The target is a DUF7079 family protein from Xanthomonadales, or possibly one domain of it.

Target sequence: MDARARMDLWEAFSDFFLDTELDEITFQHAARVVRRSGATRDEAEGVLWNEVFPVLYWNPQSVAGEWAGRPREWLVAHIRPSEGPARKVGPAWIVQEVEGCWEKVLEHLGSHA

Its binding site spans helices and loops, with nonpolar surface at Phe17, Trp58, Pro60 and Trp93 and acidic groups at Asp19, Glu21 and Glu97.

The starting design is a 64-residue minibinder: VRIEEDGDELTVEAPQSVLEDDARFRALMARVAAVLRRAAGAGRRPRLRARNPLLLRQIRRLQQ

Modelled complex:
Amino acid sequence: MDARARMDLWEAFSDFFLDTELDEITFQHAARVVRRSGATRDEAEGVLWNEVFPVLYWNPQSVAGEWAGRPREWLVAHIRPSEGPARKVGPAWIVQEVEGCWEKVLEHLGSHA
Amino acid sequence: VRIEEDGDELTVEAPQSVLEDDARFRALMARVAAVLRRAAGAGRRPRLRARNPLLLRQIRRLQQ
Repeated sequence: MDARARMDLWEAFSDFFLDTELDEITFQHAARVVRRSGATRDEAEGVLWNEVFPVLYWNPQSVAGEWAGRPREWLVAHIRPSEGPARKVGPAWIVQEVEGCWEKVLEHLGSHA
Repeated sequence: VRIEEDGDELTVEAPQSVLEDDARFRALMARVAAVLRRAAGAGRRPRLRARNPLLLRQIRRLQQ
């Protein structure tokens, strides 16, 4: 998986940490990004749990007023590649929320569930 | 922990130690639910504020 594909996954998965109720469009988009990346399901899950989750689960969007939110350049500056199997380290209620998001992405990845 | 009702706003803030502990998190949510139920009983639906976006999502579900 090349660096651009990994960054695309970071951006798609970052939506799981928004304050809004997520919809099917969010999960369909993430599934499309996973397919385009060429990553296996296990590789993509590792990106979510080992790379995106540790940075975003406790990093609220309250940056000083001129840098609101999670633009792509912010994600690239703060997230680092981390190979290996998925490690789910965080508060149980947050882990459960993000697990729910991932399960919905898997539903959209299709018949190999 | 802060649960502050000011006019049309309800602000909920909690330290990481509260949000990381299942029992303390459930207690926080019970307190917030009681405040929201009282507001709804008075015909009010306050705007919700919290710095943690996932906490805000959880509180928003209580109001629905």

All structures and outcomes here are computed, with no binding measurement behind them. Each mutant alters the binder and is compared with the running best, initially the starting design.

## Gln16Pro + Gln58Ala

Binder Gln16, in helix 1, touches and hydrogen-bonds to target Trp58. Gln58, in helix 3, touches target Trp93 and hydrogen-bonds to Glu97. Does Gln16Pro + Gln58Ala improve binding, or is it a liability?

Prediction: Neither; it is about neutral, and the starting design stays.

Both replacements keep their tryptophan contacts but lose the hydrogen bonds, and binder Arg57 loses its salt bridge to target Glu97. Those bonds may add little here, or their loss may be offset, perhaps by alanine's preference for helices.

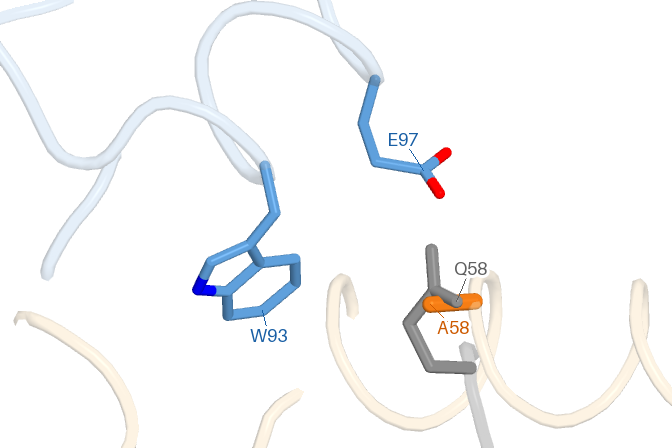
Gln58Ala beside target Trp93 and Glu97, with the old side chain gray, the new one orange and target residues blue. These views use one predicted model apiece and draw its polar contacts as dashes; a bond that most other predictions lack is treated as absent in the text.

## Asn52Tyr

Asn52, in a binder loop, only grazes target Trp58 and Trp93. Does Asn52Tyr damage the interface?

Prediction: No, it likely benefits binding greatly, and this mutant becomes the running best.

Tyr52 lies against target Trp58 and Pro60. Its broad ring probably covers nonpolar surface that asparagine cannot, outweighing the contacts that binder Leu19 and Leu54 lose with target Trp93 and Ile94, respectively.

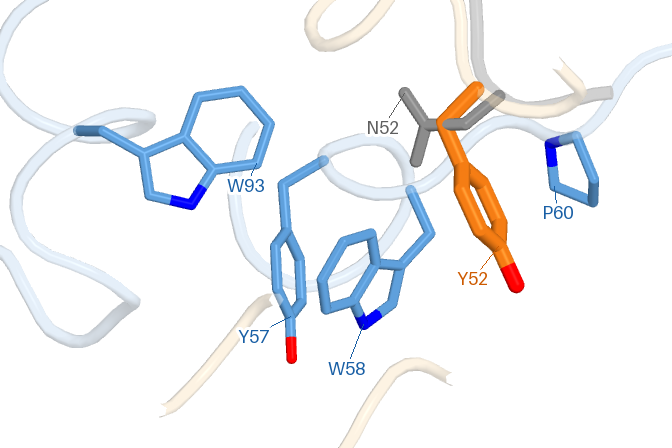
Asn52Tyr with target Tyr57, Trp58, Pro60 and Trp93.

## Phe25Tyr + Leu55Phe

Binder Phe25, in helix 2, rests against target Trp93, which Leu55 in helix 3 hardly reaches. Is Phe25Tyr + Leu55Phe likely to gain or lose affinity?

Prediction: It is likely to gain affinity, and both changes are carried forward.

Both new rings contact Trp93. Fuller enclosure of that tryptophan is a plausible reason, though neither change is tested alone.

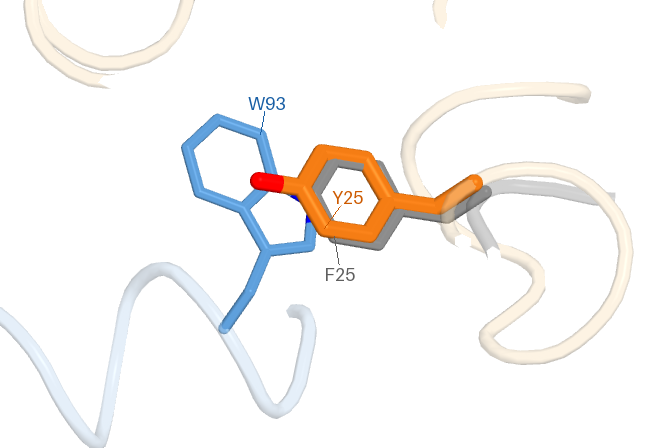
Phe25Tyr beside target Trp93.

## Glu20Tyr + Leu54Tyr

Binder Glu20, in helix 1, touches target Trp58 and Pro91, while Leu54 in helix 3 sits against target Phe17 and Trp93. What does Glu20Tyr + Leu54Tyr do to complex formation?

Prediction: Complex formation is expected to be strongly disfavoured.

The mutant cannot be placed reliably on the target, so its contacts offer no explanation. Tyrosine may be too bulky at position 54, but either change could be responsible.

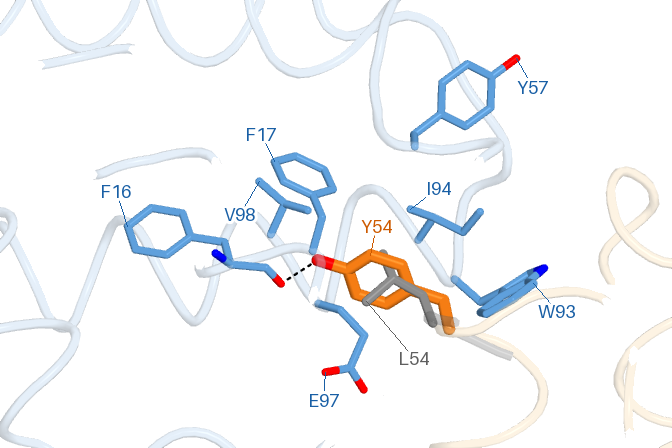
Leu54Tyr with target residues including Phe17, Trp93 and Ile94.

## Phe55Trp + Arg57Tyr

In binder helix 3, Phe55 touches target Trp93. Binder Arg57 hydrogen-bonds to the target backbone at Phe16, Leu18 and Thr20, touches Leu22 and forms a salt bridge with Glu97. Is Phe55Trp + Arg57Tyr an upgrade?

Prediction: No, it is modelled as a downgrade.

Trp55 still meets target Trp93. Tyr57 touches target Asp19, Thr20, Glu21 and Glu97, but without arginine's hydrogen bonds or salt bridge. Binder Arg51, Leu54 and Arg61 also lose contacts. The missing polar network is a likely cause, although the larger Trp55 may contribute.

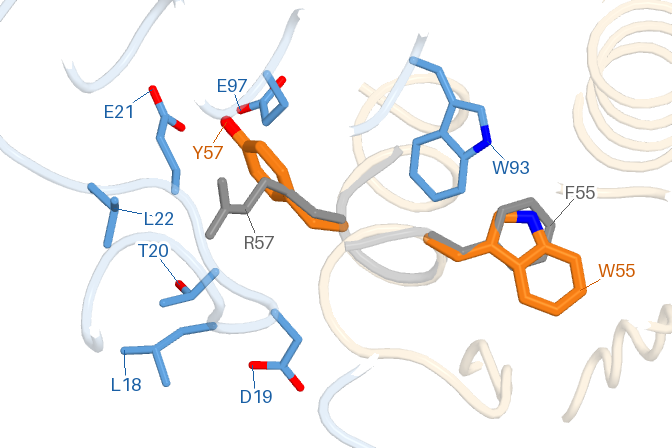
Phe55Trp + Arg57Tyr with target Leu18 through Leu22, Trp93 and Glu97.

## Arg51Gln + Arg61Lys

Binder loop residue Arg51 touches target Pro60, and its backbone hydrogen-bonds to that of target Gln61. Binder Arg61, in helix 3, forms salt bridges with target Glu21 and Glu97. Does Arg51Gln + Arg61Lys help binding, or is it a liability?

Prediction: It is an expected liability.

Gln51 only brushes Pro60, Lys61 pairs with Glu97 alone, and binder Gln16 loses its hydrogen bond to target Trp58. Lysine preserves charge but may lack the reach to span both glutamates. The cost cannot be assigned to either change alone.

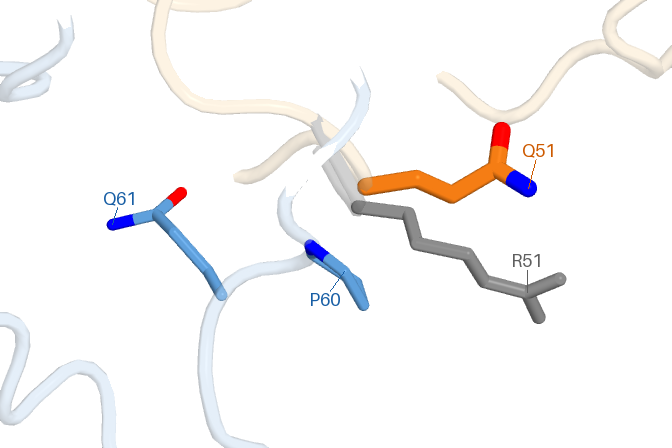
Arg51Gln beside target Pro60 and Gln61.

## Arg51Asn

The running best retains Arg51, with its contacts to target Pro60 and Gln61. Does Arg51Asn harm the interface?

Prediction: Yes, binding likely suffers.

Asn51 makes only glancing contact with target Gln61, and binder Phe55 loses contact with target Trp93. Even the backbone hydrogen bond disappears, suggesting that arginine's long side chain helps position the loop.

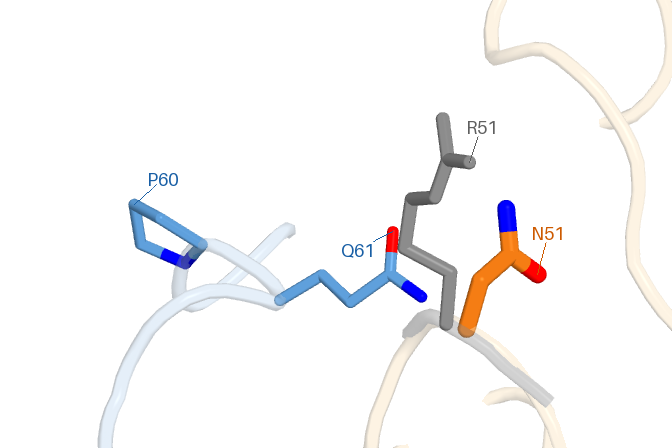
Arg51Asn beside target Pro60 and Gln61.

## Arg57His

Binder Arg57 links the target's Phe16, Leu18 and Thr20 backbone to its Glu97 side chain. Is Arg57His likely to gain or lose affinity?

Prediction: It is likely to lose a great deal.

His57 touches target Asp19 but keeps only the Leu18 hydrogen bond. Among other shifts, binder Arg60 loses its salt bridge to Asp19. Shorter and mostly uncharged, histidine probably cannot reproduce arginine's network.

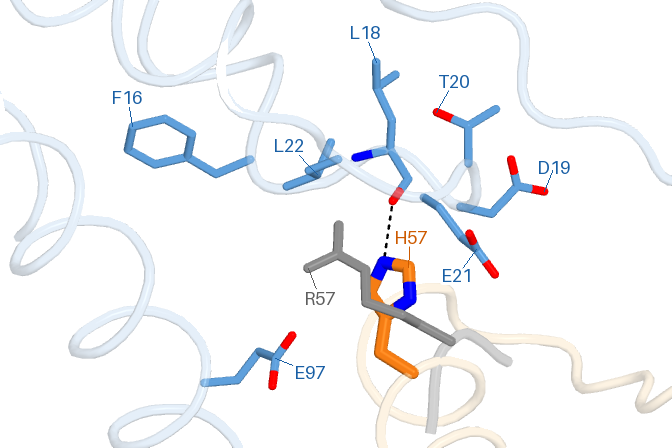
Arg57His with target residues including Phe16, Leu18, Asp19, Thr20 and Glu97.

## Arg61Leu

Binder Arg61 pairs its positive charge with target Glu21 and Glu97. How does Arg61Leu affect complex formation?

Prediction: Complex formation is computed to be strongly disfavoured.

Leu61 makes no lasting target contact. Leucine suits a helix well, so the lost salt bridges are the likely cause.

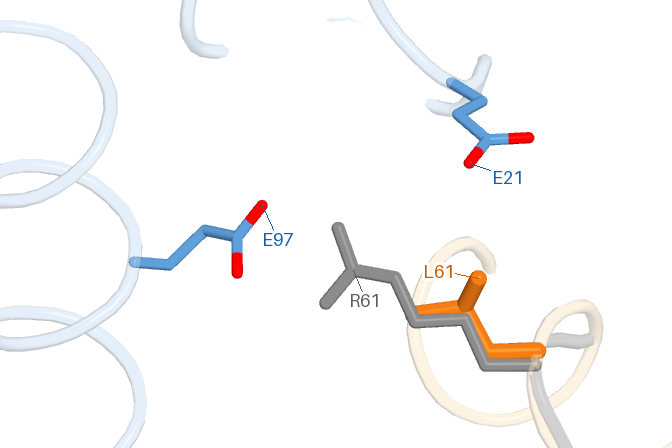
Arg61Leu with target Glu21 and Glu97.

## Arg61Gly

The same binder arginine also rests against target Glu21 as it bridges the glutamates. Is removing its side chain with Arg61Gly an upgrade?

Prediction: No, it is modelled as a large downgrade.

Gly61 has no persistent target contact, and binder Gln16 and Pro53 lose interactions too. Glycine may loosen the helix, but the similar result with leucine points to the missing charge pairing.

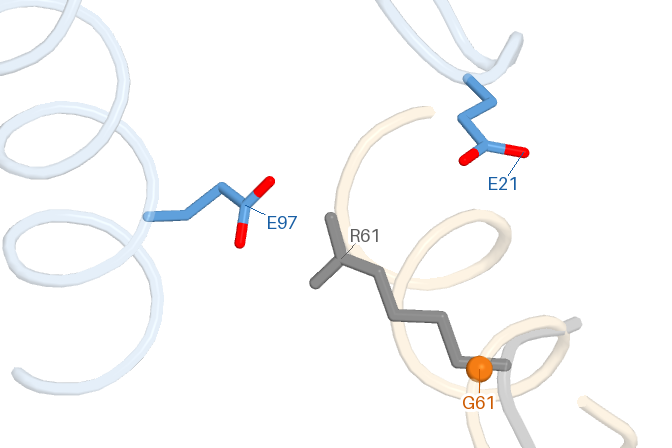
Arg61Gly with target Glu21 and Glu97.

## Tyr52Arg + Gln58Glu

Binder Tyr52 covers target Trp58 and Pro60, while binder Gln58 touches target Trp93 and hydrogen-bonds to Glu97. Does Tyr52Arg + Gln58Glu improve binding, or is it a liability?

Prediction: It is expected to be a severe liability.

Arg52 touches Trp58 and hydrogen-bonds to its backbone, but binder positions 51 and 52 both lose Pro60. Glu58 keeps the Trp93 contact while pressing a negative charge against Glu97. Repulsion and lost ring packing may both contribute.

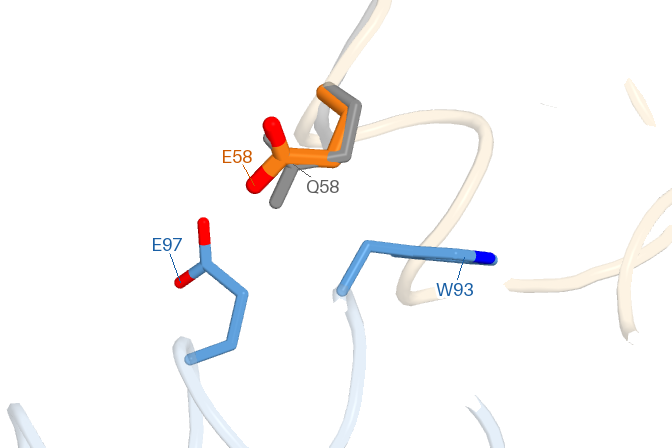
Gln58Glu beside target Trp93 and Glu97.

## Tyr25Asp + Leu54Met

Binder Tyr25 and Leu54 both meet target Trp93, and Leu54 also touches target Phe17. Does Tyr25Asp + Leu54Met damage the interface?

Prediction: Yes, binding likely suffers badly.

Those contacts persist, and Met54 also reaches target Glu97, so contacts explain little. Replacing a ring with a charge beside tryptophan may be costly, but methionine's role is unresolved.

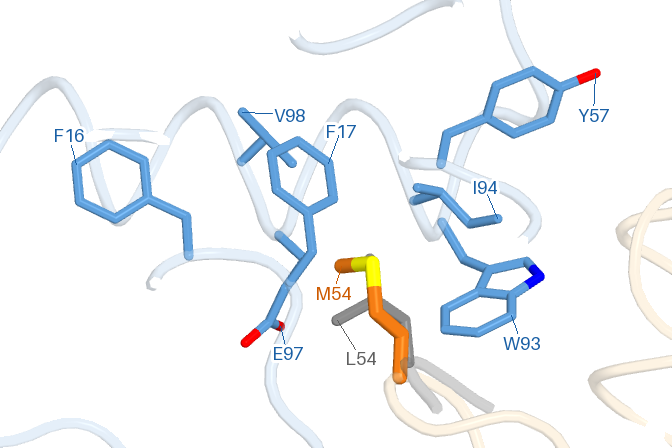
Leu54Met with target residues including Phe17, Trp93 and Glu97.

## Glu9Thr + Gln58Met

Binder Glu9, in strand 2, has no regular target contact. Binder Gln58 touches target Trp93 and hydrogen-bonds to Glu97. Is Glu9Thr + Gln58Met likely to gain or lose affinity?

Prediction: It is likely to gain affinity, and both changes join the running best.

Met58 lies against Trp93 and Glu97, binder Arg57 gains contact with target Asp19, and Thr9 stays off the interface. Flexible nonpolar packing may serve position 58 better than a hydrogen bond, though an indirect effect of Thr9 remains possible.

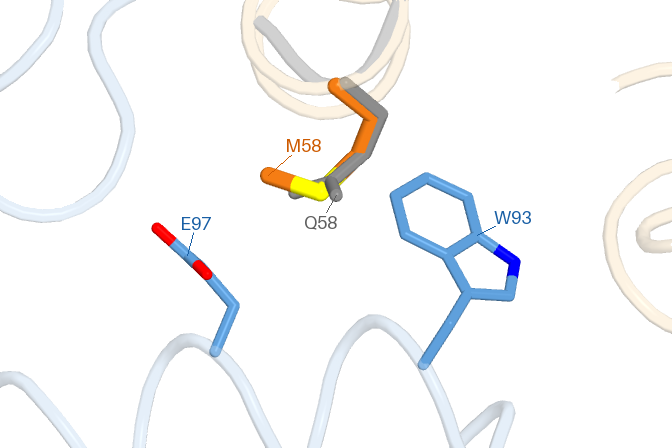
Gln58Met beside target Trp93 and Glu97.

## Arg60Gly

Binder Arg60, in helix 3, forms a salt bridge with target Asp19 and hydrogen-bonds to its backbone. What does Arg60Gly do to complex formation?

Prediction: Complex formation is expected to be about unaffected, and the running best keeps Arg60.

Gly60 gives up these interactions, while binder Arg57 gains contact with target Glu21. That may compensate, or Arg60's bonds may be worth little in competition with water.

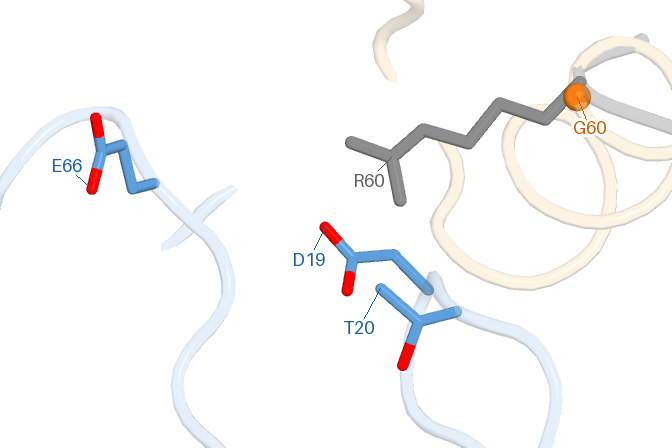
Arg60Gly with target Asp19, Thr20 and Glu66.

## Arg57Gln

Binder Arg57 now touches target Asp19, Thr20 and Leu22, alongside its backbone hydrogen bonds and Glu97 salt bridge. Is Arg57Gln an upgrade?

Prediction: No, it is computed to be a large downgrade.

Gln57 still bonds to the target backbone at Leu18 and Thr20 but loses Phe16 and the salt bridge. Binder Met58 also loses contact with Glu97. As with histidine, partial hydrogen bonding seems a poor substitute for arginine's reach and charge.

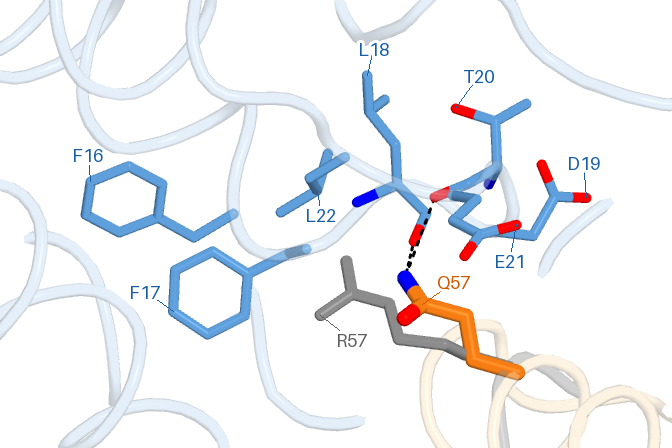
Arg57Gln with target Phe16 through Leu22.

## Leu54Val

Binder Leu54 spans target Phe17 and Trp93. Does Leu54Val improve binding, or is it a liability?

Prediction: It is an expected liability.

Val54 keeps only Phe17. Valine is probably too short to reach both rings, and it is also less suited to a helix.

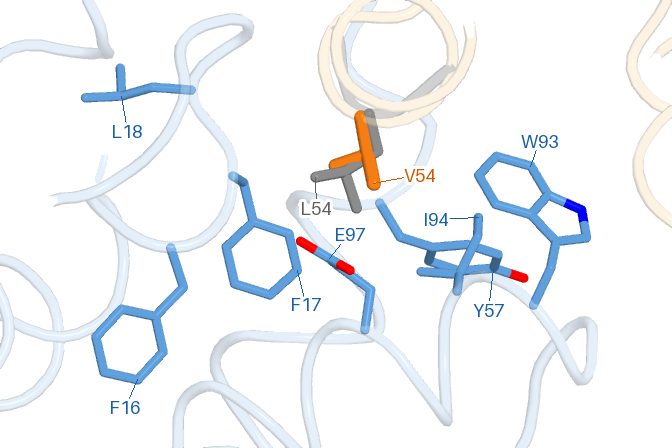
Leu54Val with target residues including Phe17, Trp93 and Ile94.

## What the target wants

The overall best design carries Glu9Thr + Phe25Tyr + Asn52Tyr + Leu55Phe + Gln58Met. It has a confidently modelled interface and is predicted to bind far better than the start.

Its sequence: VRIEEDGDTLTVEAPQSVLEDDARYRALMARVAAVLRRAAGAGRRPRLRARYPLFLRMIRRLQQ

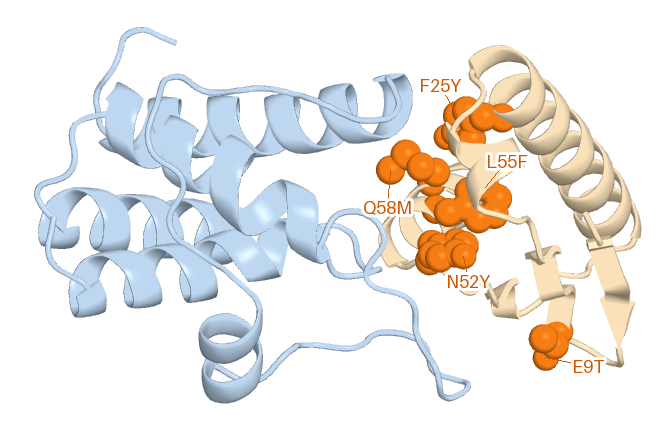
The whole final complex, with the target pale blue, the binder pale orange and side chains that differ from the start as orange spheres.

On the nonpolar side, the predictions favour tyrosine at binder position 52 against target Trp58 and Pro60, the clearest individual gain, and leucine at 54 against target Phe17 and Trp93. They also favour surrounding Trp93 with binder Tyr25, Phe55 and Met58, although each arrives as part of a pair of changes.

On the polar side, they favour arginine at binder position 57, for the target backbone and Glu97, and at 61, for target Glu21 and Glu97. Binder Arg51 is preferred beside target Pro60, whereas binder Arg60 appears dispensable despite its bonds.

The predictions argue against shortening binder residues 51 or 54, against removing the charge at 57 or 61 and, less certainly, against tyrosines at 20 and 54 together or acidic side chains beside target Trp93 and Glu97.